# Designing a minibinder against RNA polymerase subunit sigma-24

The target is RNA polymerase subunit sigma-24 from unclassified Acidobacteriota, possibly just one domain of it.

Target sequence: MAAAIENIMATQAVTQLEEVFRAHQVCVLKAAYRVTGSMADAEDVSQSVFLRLARGTFDSGRISNMESYLRRSAVNAALDLIRSKGDREVVPVETANQEQSISSVSPERAVSSLEIKNWLRQQLATLNPRAAEMFALRYLEGLDNPEIARTMGTSQAVVAVTLHRTRARLRKGFHAFRKGAS

Starting binder sequence: SFLLRQARSYAPRALRYLRESPDAEEAVEELRRAVEAAEESGDEDSEEDEAAVLEALLSAQFAVFLAKLRRLRR

Co-folded model of the target and the binder:
Amino acid sequence: MAAAIENIMATQAVTQLEEVFRAHQVCVLKAAYRVTGSMADAEDVSQSVFLRLARGTFDSGRISNMESYLRRSAVNAALDLIRSKGDREVVPVETANQEQSISSVSPERAVSSLEIKNWLRQQLATLNPRAAEMFALRYLEGLDNPEIARTMGTSQAVVAVTLHRTRARLRKGFHAFRKGAS
Amino acid sequence: SFLLRQARSYAPRALRYLRESPDAEEAVEELRRAVEAAEESGDEDSEEDEAAVLEALLSAQFAVFLAKLRRLRR
Repeated sequence: MAAAIENIMATQAVTQLEEVFRAHQVCVLKAAYRVTGSMADAEDVSQSVFLRLARGTFDSGRISNMESYLRRSAVNAALDLIRSKGDREVVPVETANQEQSISSVSPERAVSSLEIKNWLRQQLATLNPRAAEMFALRYLEGLDNPEIARTMGTSQAVVAVTLHRTRARLRKGFHAFRKGAS
Repeated sequence: SFLLRQARSYAPRALRYLRESPDAEEAVEELRRAVEAAEESGDEDSEEDEAAVLEALLSAQFAVFLAKLRRLRR
């Protein structure tokens, strides 16, 4: 552990780490932001992702697809963060979404859009972790089922079944959410 | 834009790491200047301003990341 960190401090390792950081930082931040809705939380997620990379990658030596690894890491860390905050927190989403409300053509549509996004984040926090990750990769990151299967080390059949169940649960919950608004 | 919003919010939060890392302090100051220049121009689609903000943001975030990594050596 300490030796891996000391190796990262070496000038040559720092140069390599900087190259990876510069190539992927924006992608990591965007992935985290899509899940958390908070720029500050996305930055915290990014720091955790790159710290994990620095401690693991330089010891293990091989990541076959760095972008895929970092995207998955960002989604997972962001889901963990909203999960830990979902028990006690409402406030961070309000800060993150102020400009979305202002840009709305209709106040009723703007409030509904924000409420839908807040509702969805709450649902992601309550799903089992594997389902939440698959859903975020599919619908927030835009990966297709083969890409998700490769990213998560599972079969397309498992991805398809899990996403089908998750969509059905969310659809049912959304109908209840809308009716509660009337 | 996403980059400008991120840069504006990041610079003040990064200040907490500056006292013990002169490289991080310099990089955050350069970021602050790049954001101010982009805001004064009024052209949010300027490729030159966007590139300057991106470069400064990446430099600042990496410098802060290294400062944090060095503290884990304790």

None of these binders has been made or tested, so every structure and outcome here is a prediction.

## Trial 1

Problem: Would you expect F65L to destabilise the binder–target complex?

Solution: No, the complex is predicted to be more stable, and F65L is carried forward. In the binder's third helix, Phe65 lies against target Leu17, Gln47, Phe50 and Leu51. Leucine keeps Phe50 and Leu51 and reaches Phe21 in place of the others, while binder Lys68 gains a hydrogen bond to target Gln47. The smaller, branched side chain may fit this hydrophobic patch more comfortably.

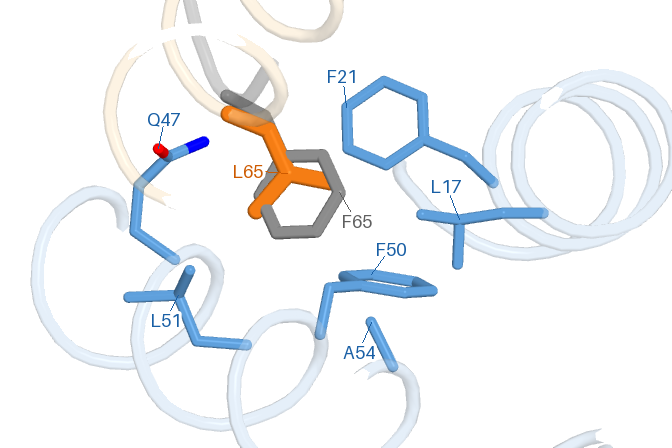
F65L, with the old side chain in gray, the new one in orange, and target residues including Phe21, Phe50 and Leu51 in blue. Each close-up shows one of several predicted models, with close polar atoms joined by dashes; some don't hold up in repeat predictions, and the text doesn't count them.

## Trial 2

Problem: Is the L65A version a better binder than the running best?

Solution: No, it is predicted to be far poorer, so Leu65 stays. The variant has no reliable binding pose to inspect. Alanine's methyl group is probably too short to fill the space beside target Phe21, Phe50 and Leu51.

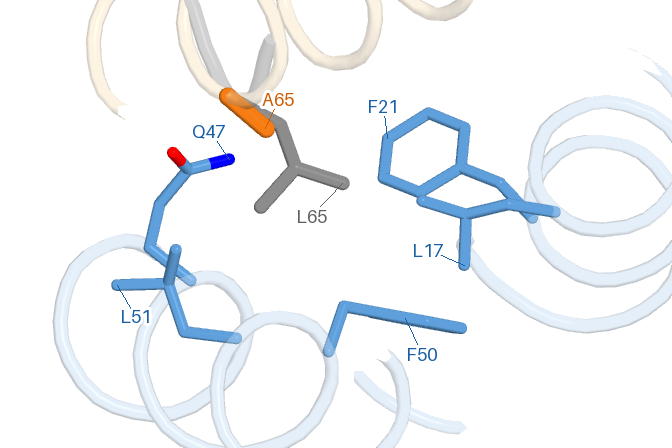
L65A, laid onto the earlier design's pose, near target Phe21, Phe50 and Leu51.

## Trial 3

Problem: True or false: E55M would boost the binder's affinity for the target.

Solution: False; predicted affinity stays about level, and Glu55 is retained. This third-helix glutamate forms a salt bridge with target Arg22, which methionine only grazes. The charge pair seems to add little, perhaps because water competes for both partners.

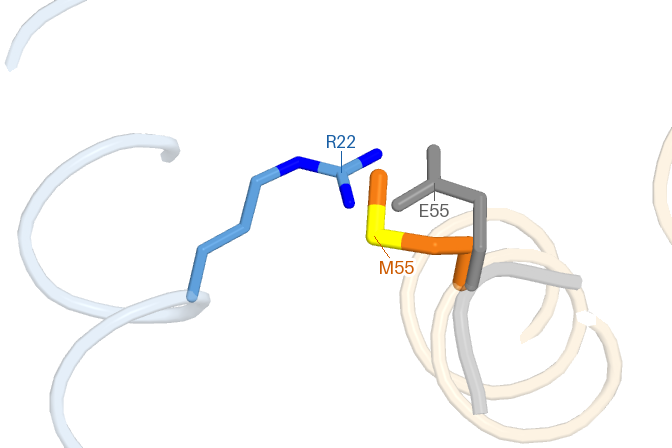
E55M beside target Arg22.

## Trial 4

Problem: Would you expect Q6M to destabilise the complex?

Solution: No, the prediction is a more stable complex, and Q6M joins the running best. Gln6, in the binder's first helix, rests on target Met39. Methionine keeps that contact and also meets target Leu29. A flexible, nonpolar side chain plausibly suits these hydrophobic neighbours better than a polar amide.

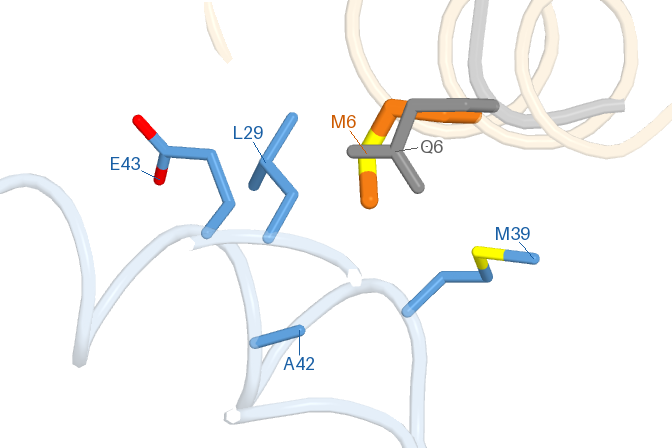
Q6M near target Leu29, Met39, Ala42 and Glu43.

## Trial 5

Problem: Does the R32E version bind better than the running best?

Solution: No, they are predicted to be on par, so Arg32 remains. Neither residue makes lasting contact with the target from this spot in the binder's second helix, which may explain why reversing the charge matters so little.

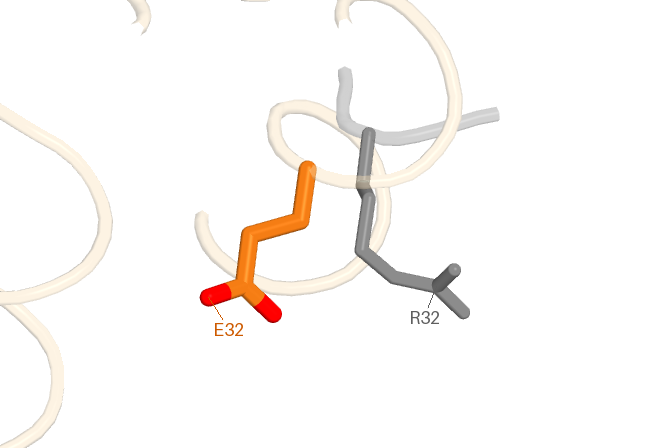
R32E, with no target residue close enough to draw.

## Trial 6

Problem: True or false: R5L would raise the binder's affinity.

Solution: False; computed affinity is roughly unchanged, and Arg5 stays. Both side chains lean on target Met39 from the first helix. Arginine's hydrocarbon stem may already supply what leucine offers.

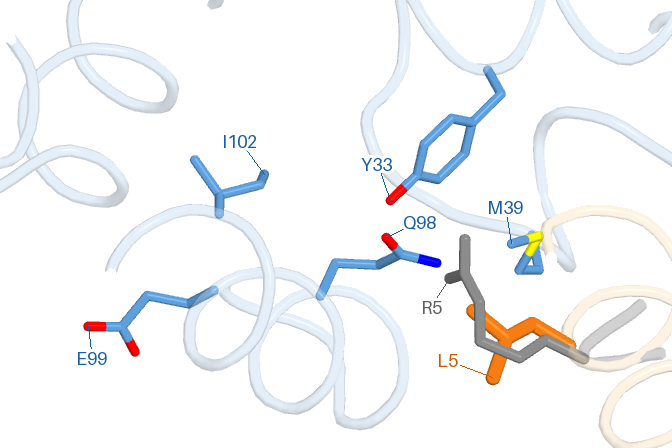
R5L near target Tyr33 and Met39.

## Trial 7

Problem: Would you expect L54Y to destabilise the complex?

Solution: No, stability likely stays about the same, and the mutation is not adopted. Leu54, in the third helix, just brushes target Val26, whereas tyrosine settles against it. Closer contact at this apparently peripheral spot brings no predicted gain.

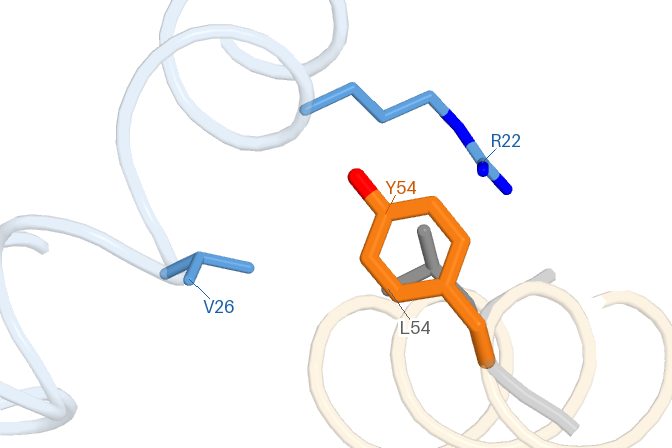
L54Y beside target Arg22 and Val26.

## Trial 8

Problem: Is the L72Y version a better binder than the running best?

Solution: No, the two are predicted to be comparable, so Leu72 is kept. Near the end of the third helix, leucine lightly touches target Leu51 and Arg55, while tyrosine lies against Arg55. Aromatic rings often pair well with arginine, but here the exchange seems neutral.

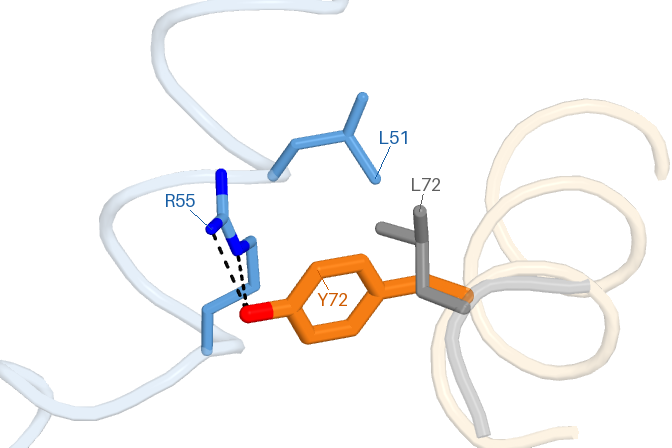
L72Y beside target Leu51 and Arg55.

## Trial 9

Problem: True or false: F2V+F62M would boost the binder's affinity.

Solution: False; predicted affinity falls sharply, and both mutations are dropped. Phe2, at the start of the first helix, spans target Leu29, Lys30, Tyr33 and Met39, while valine holds no steady contact. In the third helix, Met62 keeps Phe62's contacts with target Leu17, Glu18 and Phe21 but loses Val14. Removing broad aromatic surfaces probably hurts, though the cost cannot be divided between the mutations.

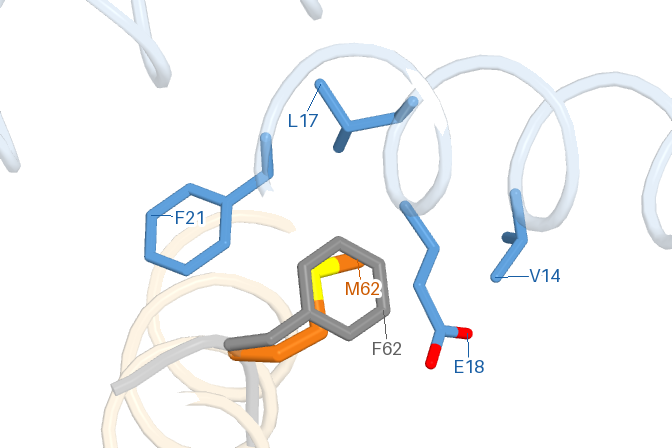
F62M near target Val14, Leu17, Glu18 and Phe21.

## Trial 10

Problem: Would you expect E26V to destabilise the complex?

Solution: No, the modelled complex is more stable, and E26V is carried forward. Neither side chain at this second-helix position steadily touches the target. Elsewhere, binder Arg13 gains a salt bridge with target Glu43, and binder Leu65 meets target Gln47. Any benefit is presumably indirect, and the contacts do not show how it arises.

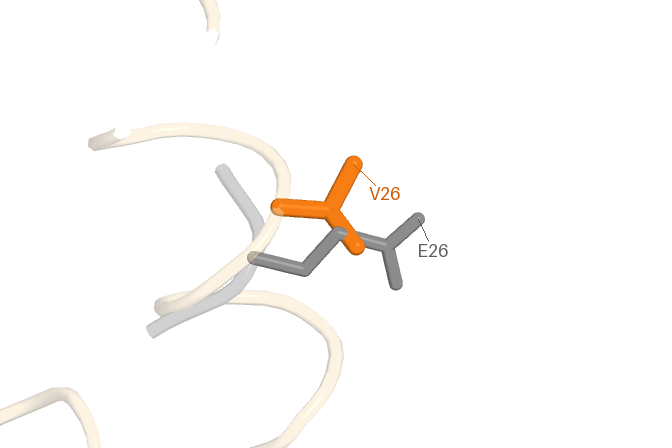
E26V, with no target residue near enough to show.

## Trial 11

Problem: Does the F2M+L69V version bind better than the running best?

Solution: No, it is predicted to bind more poorly, and neither mutation is kept. Like valine, methionine fails to hold Phe2's place against target Leu29, Lys30, Tyr33 and Met39. In the third helix, Leu69 sits against target Leu51 and Ala54, while the shorter valine only skims these and Leu17. Either loss could be responsible, so the case for a ring at position 2 is only suggestive.

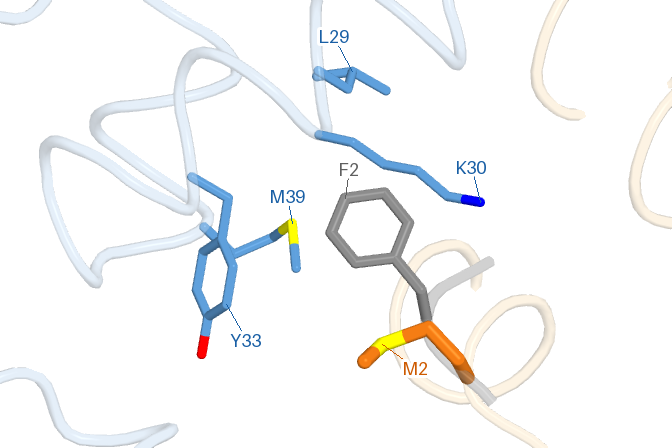
F2M near target Leu29, Lys30, Tyr33 and Met39.

## Trial 12

Problem: True or false: R13I would increase the binder's affinity.

Solution: False; predicted affinity goes down, so Arg13 stays. From the first helix, arginine touches target Ala40 and forms a salt bridge with target Glu43. Isoleucine does neither, and binder Ser9 also loses touch with target Met39. Arginine's reach, its charge or both probably suit this acidic area.

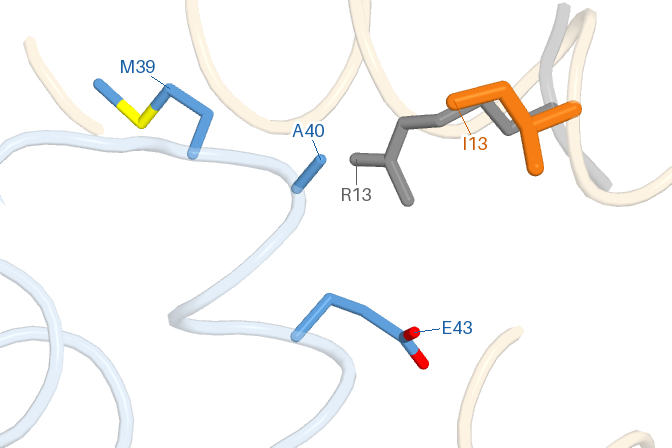
R13I near target Met39, Ala40 and Glu43.

## Trial 13

Problem: Would you expect R5F+L66I to destabilise the complex?

Solution: Yes, the complex is predicted to be much less stable, and the pair is discarded. Phe5 adds target Tyr33 to arginine's contact with Met39. In the third helix, Ile66 touches target Met9, whereas Leu66 touches Val14. Meanwhile, binder Phe2 loses target Leu29, and binder Gln61 loses its backbone hydrogen bond with target Gln47. The bulky ring or isoleucine's branching near the backbone may shift the helices, but neither mutation is tried alone.

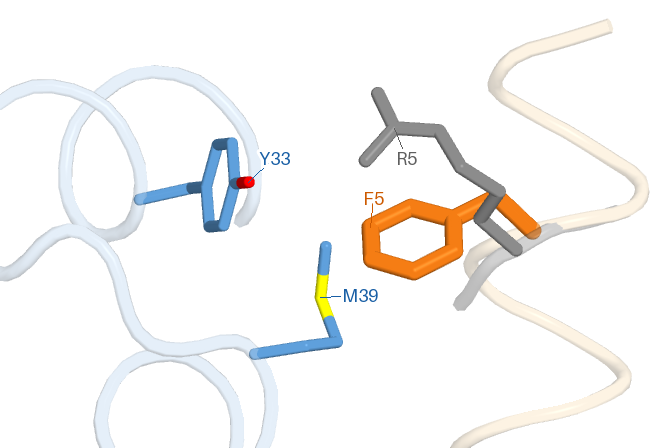
R5F beside target Tyr33 and Met39.

## Trial 14

Problem: Is the Q61Y version a better binder than the running best?

Solution: No, it is predicted to be much poorer, and Gln61 remains. This third-helix glutamine rests on target Phe21 and hydrogen-bonds to target Gln25. Tyrosine keeps Phe21 and the backbone hydrogen bond with target Gln47, and extends to target Leu29 and Glu43. However, it touches Gln25 without hydrogen-bonding, and binder Leu65 loses contact with Gln47. Extra bulk seems a poor substitute for a well-placed amide.

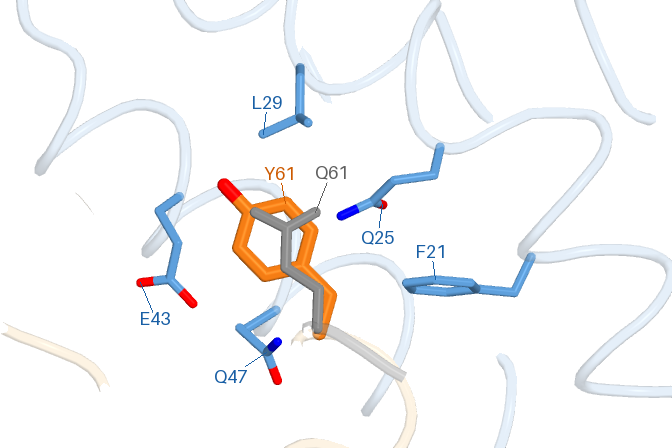
Q61Y among target Phe21, Gln25, Leu29, Glu43 and Gln47.

## Trial 15

Problem: True or false: L3E+L18R would boost the binder's affinity.

Solution: True, predicted affinity goes up, and both first-helix mutations are carried forward. Leu3 lies against target Val26, while glutamate only brushes Val26 and Lys30. Position 18 has no steady target contact either way, and binder Arg13 loses its salt bridge with target Glu43. These contacts do not explain the gain. Charged residues may suit these positions better than leucines, but neither mutation can be credited alone.

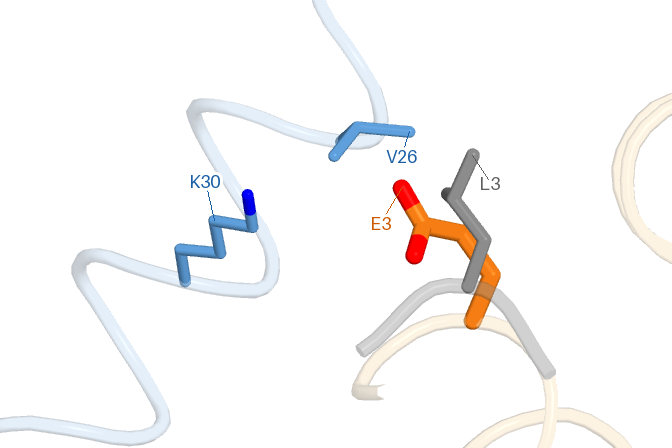
L3E beside target Val26 and Lys30.

## Trial 16

Problem: Would you expect M6R to destabilise the complex?

Solution: Yes, the complex is likely destabilised, so Met6 is retained. Arginine keeps methionine's contacts with target Leu29 and Met39, adding a hydrogen bond to target Gln25 and a salt bridge with target Glu43. Yet binder Phe2 loses target Lys30 and Tyr33, and binder Arg5 loses Met39. Accommodating the charge may displace the start of the helix, outweighing the new polar bonds.

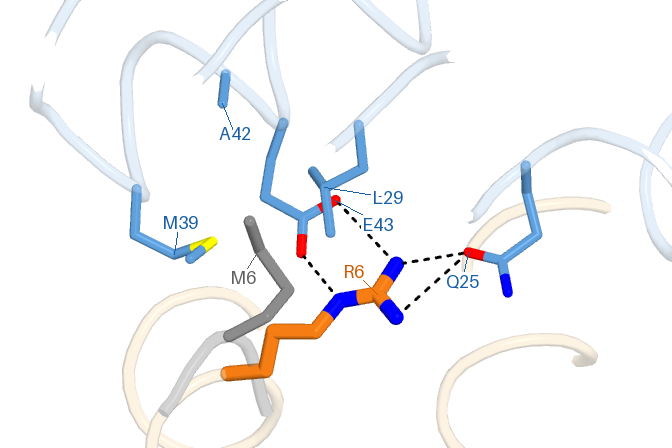
M6R near target Gln25, Leu29, Met39 and Glu43.

## What this target wants from a binder

The best design overall carries L3E+Q6M+L18R+E26V+F65L. Its interface is modelled with confidence, and it is predicted to bind far better than the starting binder.

Final binder sequence: SFELRMARSYAPRALRYRRESPDAEVAVEELRRAVEAAEESGDEDSEEDEAAVLEALLSAQFAVLLAKLRRLRR

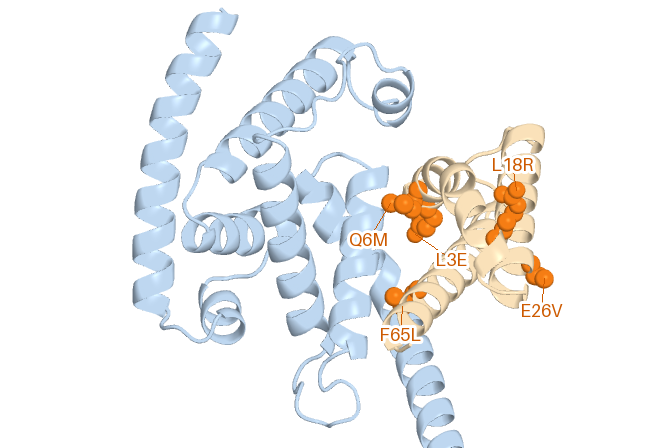
The final complex, with the target in pale blue, the binder in pale orange and the mutated side chains as orange spheres.

On the binder's third helix, the predictions favor leucine at position 65, over phenylalanine and especially alanine, against target Phe21, Phe50 and Leu51. They also favor keeping Gln61, which hydrogen-bonds to target Gln25. Phe62, Leu66 and Leu69 extend the hydrophobic face, although the evidence for them comes only from paired mutations.

On the first helix, they favor nonpolar Met6 against target Leu29 and Met39, and long, positively charged Arg13 near target Ala40 and Glu43, though its salt bridge is absent from the final model. Phe2 probably supplies useful aromatic surface beside target Tyr33. Val26 and the combination of Glu3 and Arg18 in the binder are also favored, for unclear reasons.

The single mutations tried at binder positions 5, 32, 54, 55 and 72 make little predicted difference. The predictions argue against hollowing out the hydrophobic face, putting a large ring at position 61, placing arginine at position 6, or assuming that added contacts mean tighter binding.